# A nanobody interface with a DUF4177 domain-containing protein

## The starting design

The starting design is a 126-residue nanobody (VHH) modelled against a DUF4177 domain-containing protein from Cyanophyceae. Every structure and every effect on binding described here comes from computation rather than experiment.

Target sequence: MYQWEYRTVKFYAQGSLDAGRINEIELEDILNELGARGWELVTILPGTRANGELFDFVAVLKREVNS

Starting nanobody sequence: QVQLVESGGGLVQAGGSLRLSCAASGRTSRIQITGWYRQAPGKQRELVAAIRRSGGTDYGDFVKGRFTISRGNAKNTVYLQMNSLSVEDTAVYYCAAAGYGIGGPKEDWEDLFLYWGQGTQVTVSS

Backbone model:
Amino acid sequence: MYQWEYRTVKFYAQGSLDAGRINEIELEDILNELGARGWELVTILPGTRANGELFDFVAVLKREVNS
Amino acid sequence: QVQLVESGGGLVQAGGSLRLSCAASGRTSRIQITGWYRQAPGKQRELVAAIRRSGGTDYGDFVKGRFTISRGNAKNTVYLQMNSLSVEDTAVYYCAAAGYGIGGPKEDWEDLFLYWGQGTQVTVSS
Repeated sequence: MYQWEYRTVKFYAQGSLDAGRINEIELEDILNELGARGWELVTILPGTRANGELFDFVAVLKREVNS
Repeated sequence: QVQLVESGGGLVQAGGSLRLSCAASGRTSRIQITGWYRQAPGKQRELVAAIRRSGGTDYGDFVKGRFTISRGNAKNTVYLQMNSLSVEDTAVYYCAAAGYGIGGPKEDWEDLFLYWGQGTQVTVSS
């Protein structure tokens, strides 16, 4: 029987002159690092701040629980 | 890639103080959270403190105001000031970091730190 544990992590716009964009190379590197530790990306939930300038993104990860 | 190097460990008398340093190198502009963990012999590794890029901090429950995490002016160095040390604080202290924010229950954070230092020994004698 397979069971899953879930975690969430938050990605930020840098909060500097790099306004509002997730760098795809950085995201890929991070997801591969998490994947090497057994974490699978389930989904990314994008968010817009009230002023519309910065995006926080929540990634939902899962990993199989060994029983 | 991020490399972390701890320093400042050593032998100290009970009631004394130590300051640990964690120096980061490599792609340090991507670090969003840096933390300190410790592991005493025969025990599980436990969160001591964490500091976010925003400056927000979190502490393990056992800290009880005795330790303070801070970031240096160069922003590539994170410090752990440890006051009022007791024998129970004897452990290897590890610096850890990640390129994303970490939330949720603190007991779940350890597996989300991707970059780890080699550790520095702190020994508190009576």

Residues are numbered sequentially along each chain, not by an antibody scheme. The binder's CDR3 loop lies across a strand and a helix of the target. Its Tyr100 rests against target Val9, Phe11, Ile30 and Leu34, while its Leu112 meets the strand and its Leu114 and Tyr115 meet the helix. Binder Asp108 and Asp111 form salt bridges with target Arg7 and Arg63, respectively. In CDR1, Arg30 pairs with target Glu26, and Gln32 touches target Tyr12.

## CDR3 across the strand and helix

In round 1, predicted affinity after p.Leu112Arg stands below that of the incumbent, the best design so far and here the starting one. Binder Leu112 lies against target Arg7 and Val9. Arginine would bring a positive charge beside another and replace a nonpolar contact, although the variant cannot be placed reliably enough to confirm this.

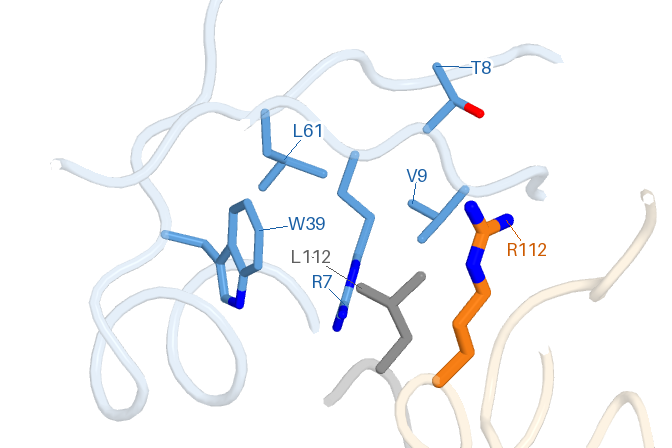
The p.Leu112Arg site near target Arg7 and Val9, with the old side chain gray, the new one orange and target residues blue. These views use one predicted model apiece and draw its polar contacts as dashes; the discussion ignores those that don't recur across predictions.

Round 2 combines p.Asp108Glu and p.Asp111Tyr, and modelled engagement of the target wanes. The new contacts are uncertain. Glutamate keeps the charge that faces target Arg7, whereas tyrosine cannot form the salt bridge with target Arg63, a possible cause that this pairing does not isolate.

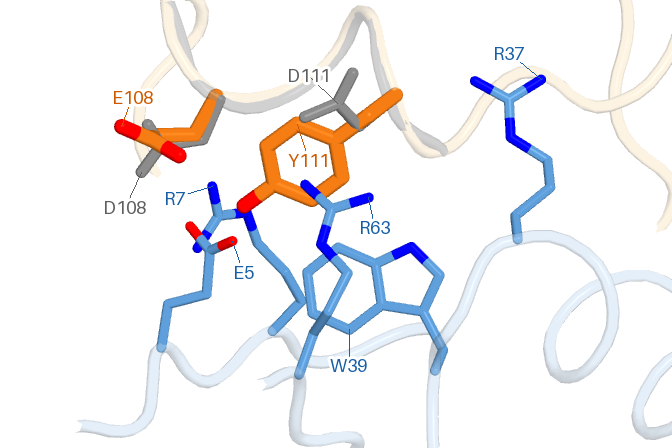
The p.Asp108Glu and p.Asp111Tyr sites, overlaid on the earlier pose near target Arg7 and Arg63.

With p.Leu112Asn and p.Tyr115Arg in round 3, the binder is expected to bind far worse. The original residues supply packing against target Arg7 and Val9 and a hydrogen bond to target Glu33. No dependable pose emerges, but polar asparagine plausibly suits the valine surface poorly, even if arginine could reach the glutamate.

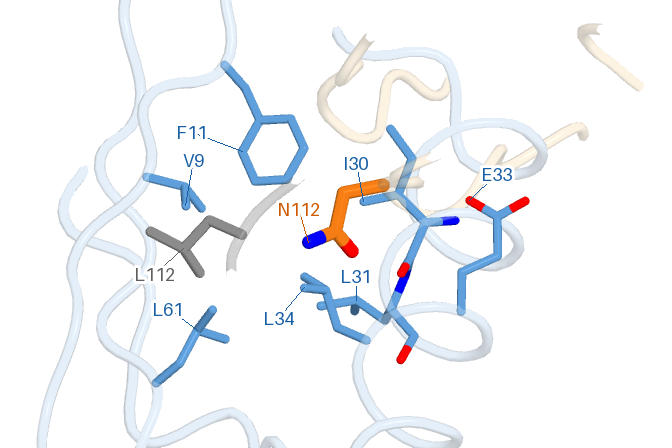
The p.Leu112Asn site, overlaid on the earlier pose near target Val9, Phe11 and Leu34.

Round 4 assesses p.Tyr100Val, whose computed binding is weaker than the incumbent's. The binder's tyrosine spans a hydrophobic patch, from target Val9 and Phe11 on the strand to Ile30 and Leu34 on the helix. Valine is nonpolar but probably too short to cover both sides; its placement is unresolved.

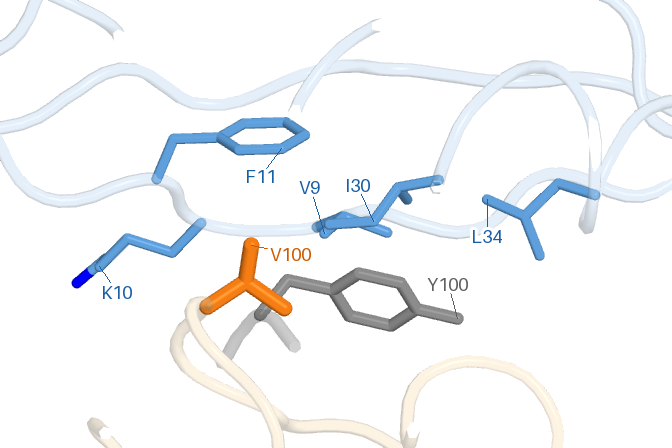
The p.Tyr100Val site with target Val9, Phe11, Ile30 and Leu34.

After p.Gly101Asp and p.Leu112Phe in round 5, predicted affinity falls below the incumbent's. Binder Gly101 makes a backbone-to-backbone hydrogen bond with target Lys10. Aspartate could restrict that backbone, or phenylalanine could crowd the leucine's site at target Arg7 and Val9. The variant has no trustworthy pose, and the two effects are not separated.

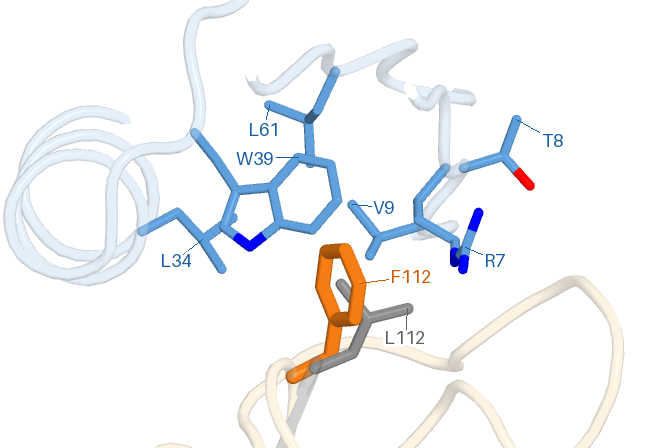
The p.Leu112Phe site with target Arg7, Val9 and Trp39.

Round 6 introduces p.Tyr100Thr and p.Gly101Tyr, and modelled engagement drops sharply. Threonine takes the ring away from the target's hydrophobic patch, while the neighbouring position, bonded to target Lys10, gains bulk. The resulting geometry is uncertain, but a ring one position along apparently does not compensate.

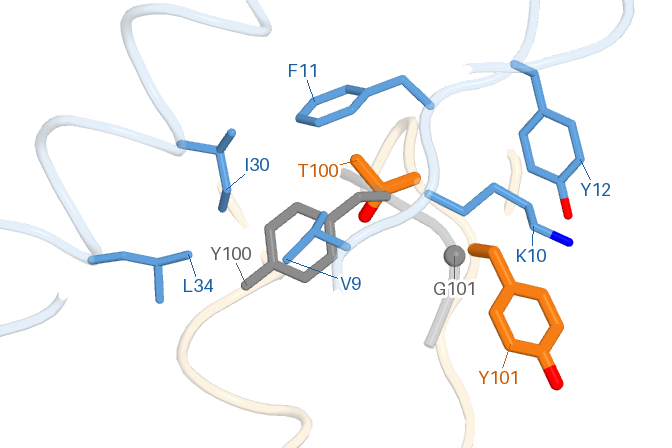
The p.Tyr100Thr and p.Gly101Tyr sites with target Val9, Lys10, Phe11 and Tyr12.

With p.Phe113Val and p.Leu114Ser in round 7, the binder is predicted to bind far worse. In the incumbent, Leu114 leans on target Glu33 and Leu34, and Phe113 only grazes target Arg37. Neither replacement can be located with confidence; shrinking both plausibly removes nonpolar surface that holds the loop against the helix.

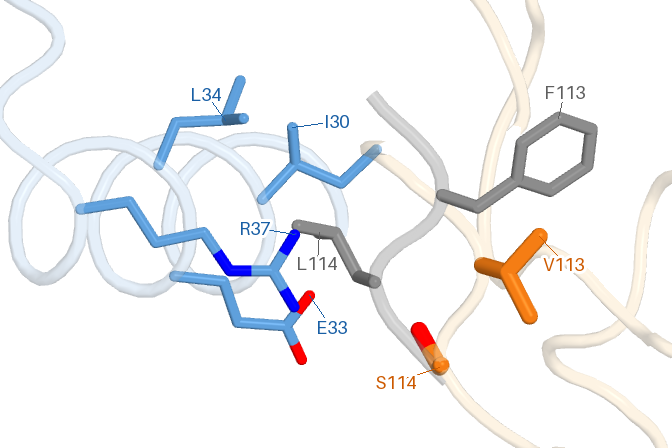
The p.Phe113Val and p.Leu114Ser sites with target Glu33, Leu34 and Arg37.

## Binder residues 111 to 113 and the target's arginines

Round 8 tests p.Asp111Trp, and its computed binding is much weaker than the incumbent's. A large neutral ring replaces the carboxylate paired with target Arg63. Lost charge pairing and crowding are both reasonable explanations, with no reliable structure to distinguish them.

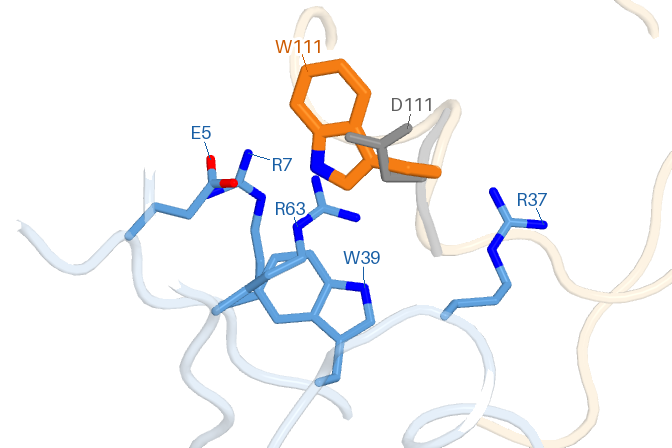
The p.Asp111Trp site, overlaid on the earlier pose near target Arg7, Trp39 and Arg63.

In round 9, predicted affinity after p.Phe113Gln stands far below the incumbent's. Binder Phe113 has only marginal contact with target Arg37, and the glutamine's position is uncertain, so the contacts do not explain the loss. The ring may instead support the shape of CDR3.

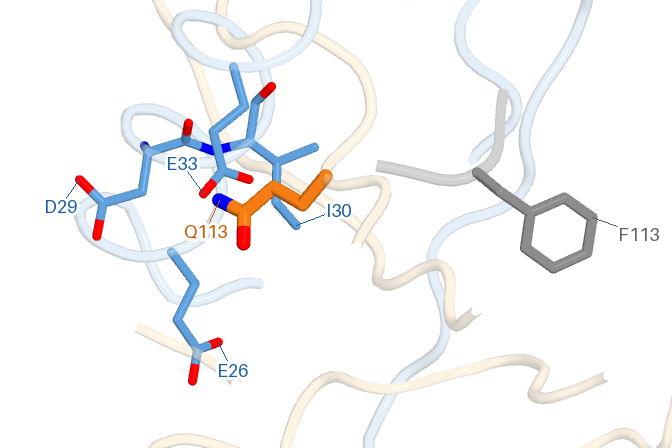
The p.Phe113Gln site, overlaid on the earlier pose near target Asp29, Ile30 and Glu33.

Round 10 makes p.Leu112Ile, and modelled engagement wanes steeply. Isoleucine matches leucine in size and hydrophobicity but branches closer to the backbone. Although its pose is unresolved, the result suggests that the fit against target Arg7 and Val9 depends on side-chain shape.

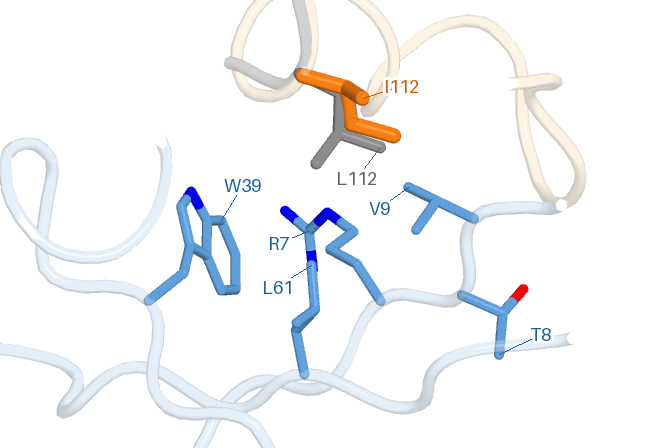
The p.Leu112Ile site, overlaid on the earlier pose near target Arg7, Thr8 and Val9.

With p.Phe113Leu in round 11, the binder is expected to bind far worse. The light touch on target Arg37 again offers little explanation, and no firm new contacts can be assigned. Since nonpolar leucine fares poorly, as polar glutamine does, the loop may need the aromatic ring itself.

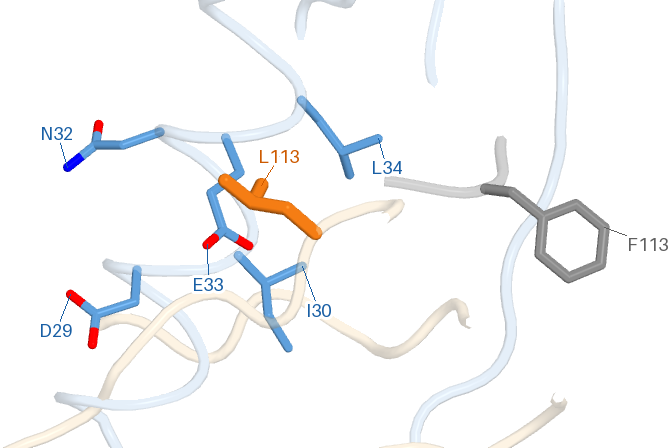
The p.Phe113Leu site, overlaid on the earlier pose near target Ile30, Glu33 and Leu34.

Round 12 examines p.Leu112Tyr, whose computed binding is far weaker than the incumbent's. The phenol ring finds no well-defined position in place of leucine at target Arg7 and Val9. This is consistent with a closely fitted site that accommodates neither extra bulk nor altered branching.

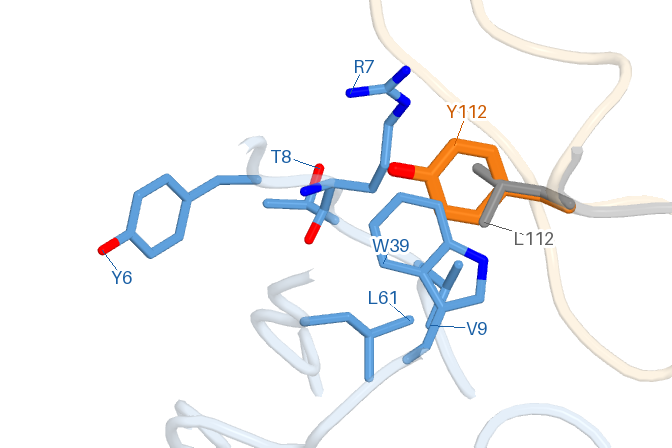
The p.Leu112Tyr site, overlaid on the earlier pose near target Arg7, Val9 and Leu61.

## The hydrophobic patch and its charged borders

After p.Tyr100Pro in round 13, predicted affinity lies far below the incumbent's. Proline lacks the aromatic surface that covers target Val9, Phe11, Ile30 and Leu34. It may also distort the backbone next to the hydrogen bond with target Lys10, though the model is too uncertain to show this.

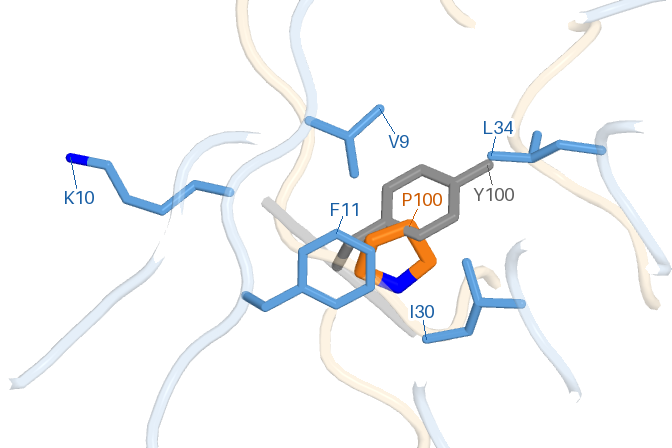
The p.Tyr100Pro site with target Val9, Phe11, Ile30 and Leu34.

Round 14 introduces p.Asp111Glu, and modelled engagement persists essentially unchanged. Glutamate keeps the salt bridge with target Arg63 and adds one with target Arg7, but also approaches the like-charged target Glu5. Attraction and repulsion may offset each other. The mutation is not carried forward.

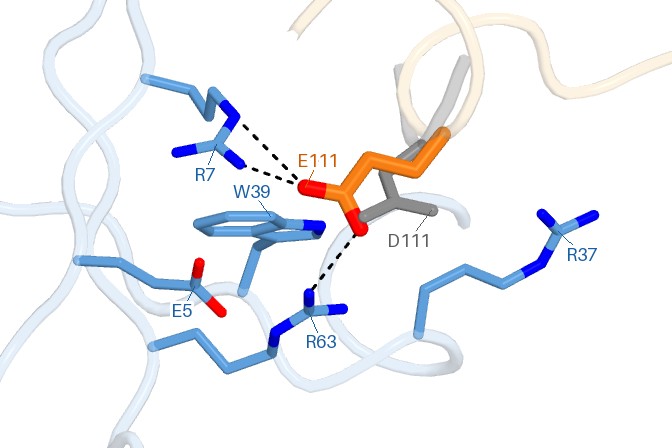
The p.Asp111Glu site with target Glu5, Arg7 and Arg63.

With p.Tyr100Lys and p.Tyr115Ile in round 15, the binder is predicted to bind far worse. Lysine would put a charge on the target's hydrophobic patch, and isoleucine has no hydroxyl to offer target Glu33. Either could contribute, and the new arrangement is unresolved. The starting design remains the incumbent.

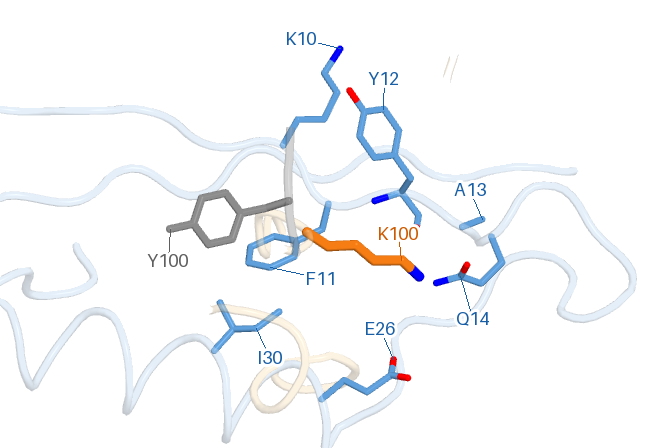
The p.Tyr100Lys site, overlaid on the earlier pose near target Phe11, Tyr12 and Ile30.

Round 16 assesses p.Ser29Arg with p.Tyr115Lys, and computed binding is stronger than the incumbent's. Binder Lys115 forms a salt bridge with target Glu33 where tyrosine makes a hydrogen bond. At CDR1 position 29, neither serine nor arginine holds a steady target contact. The new charge pair is a plausible contributor, but neither mutation is tested alone. Both pass into the new incumbent.

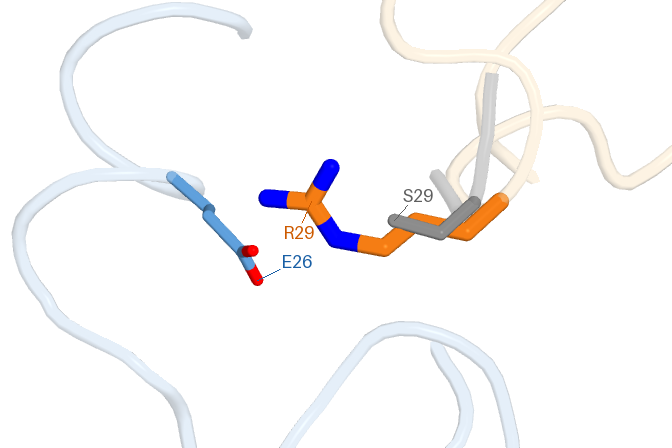
The p.Ser29Arg site with target Glu26.

## Along the target strand from Arg7 to Tyr12

In round 17, predicted affinity after p.Gly101Asp and p.Lys115Tyr stands above the incumbent's. Binder Asp101 retains the backbone hydrogen bond with target Lys10 and adds both packing and a hydrogen bond with target Tyr12. The restored Tyr115 trades the salt bridge with target Glu33 for a hydrogen bond and packing, while binder Arg30 loses its packing and salt bridge with target Glu26.

The contacts with target Tyr12 may outweigh these losses, although the two mutations are not separated. Aspartate at 101 also appears in round 5, so the decline there may owe more to p.Leu112Phe, with the caveat that the backgrounds differ at position 29. The incumbent now carries Arg29, Asp101 and the original Tyr115.

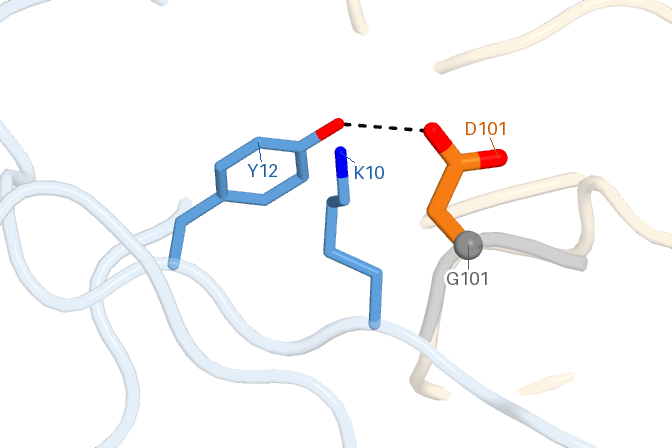
The p.Gly101Asp site with target Lys10 and Tyr12.

Round 18 pairs p.Arg53Asn with p.Leu112Tyr, and modelled engagement falls sharply. In the incumbent's CDR2, Arg53 rests against target Asp18 and hydrogen-bonds to its backbone, a reach that asparagine may lack. The variant has no reliable pose. Tyrosine at 112, facing target Arg7 and Val9, is already very costly alone in round 12, so the effect of position 53 remains unknown. Neither mutation is kept.

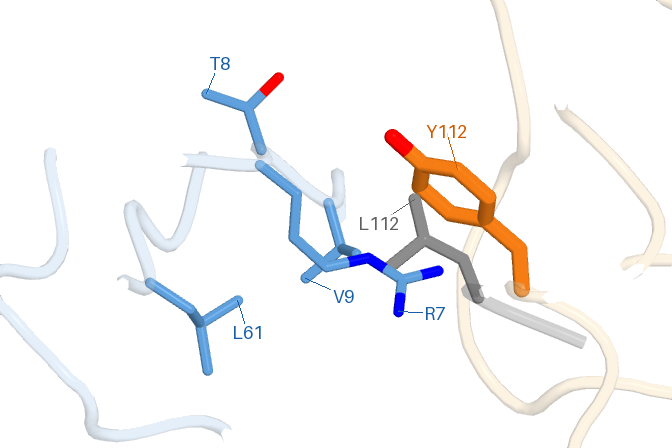
The p.Leu112Tyr site with target Arg7, Thr8, Val9 and Leu61.

With p.Gly103Tyr in round 19, the binder is expected to bind better. Glycine at this CDR3 position has no persistent target contact, whereas tyrosine settles against target Lys10. An aromatic ring suits lysine's long aliphatic stem and plausibly extends the buried surface. This single mutation is carried forward.

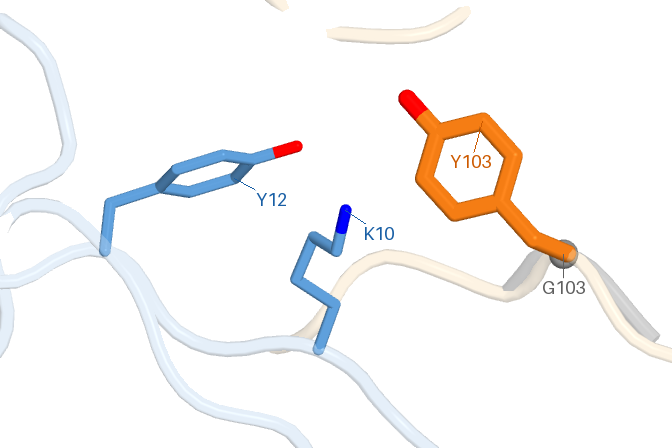
The p.Gly103Tyr site with target Lys10 and Tyr12.

## The whole interface

The round 19 variant ranks best overall, with far stronger predicted binding than the start and a confidently modelled interface. It differs from the start by p.Ser29Arg, p.Gly101Asp and p.Gly103Tyr.

Final nanobody sequence: QVQLVESGGGLVQAGGSLRLSCAASGRTRRIQITGWYRQAPGKQRELVAAIRRSGGTDYGDFVKGRFTISRGNAKNTVYLQMNSLSVEDTAVYYCAAAGYDIYGPKEDWEDLFLYWGQGTQVTVSS

In this complex, binder Arg29 packs and forms a salt bridge with target Asp18, a contact not seen when the mutation first enters. Binder Arg27 and Arg30 both pair with target Asp29. Binder Gln32 and Arg53 hydrogen-bond to the target backbone at Gly20 and Asp18, respectively.

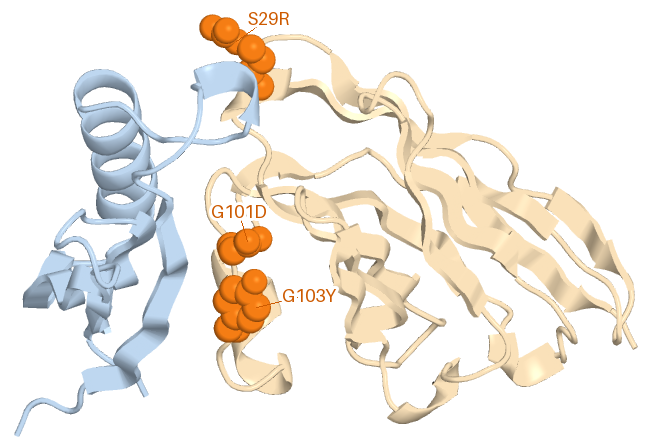
The final complex, with the target pale blue, the binder pale orange and side chains that differ from the start as orange spheres.

## What the target wants from a binder

The predictions favor a CDR3 with a closely fitted nonpolar core. Binder Tyr100 supplies a large ring over target Val9, Phe11, Ile30 and Leu34, and position 112 prefers leucine specifically against target Arg7 and Val9. Binder Phe113 is favored despite its slight contact, perhaps for loop support. Binder Leu114 covers the target helix, though its contribution is not isolated.

Around this core, the models favor an acid, either aspartate or glutamate, at binder position 111 facing target Arg7 and Arg63. Target Glu33 takes a polar partner at binder position 115, with tyrosine and lysine both present in improved variants. Predicted gains accompany added contacts along the strand, from binder Asp101 to target Tyr12 and, most clearly, from binder Tyr103 to target Lys10. CDR1 arginines complement target Asp18 and Asp29 in the best model.

The predictions argue against small residues, lysine or proline at binder position 100, bulky neutral rings at 111, and even conservative-looking replacements of Leu112 or Phe113.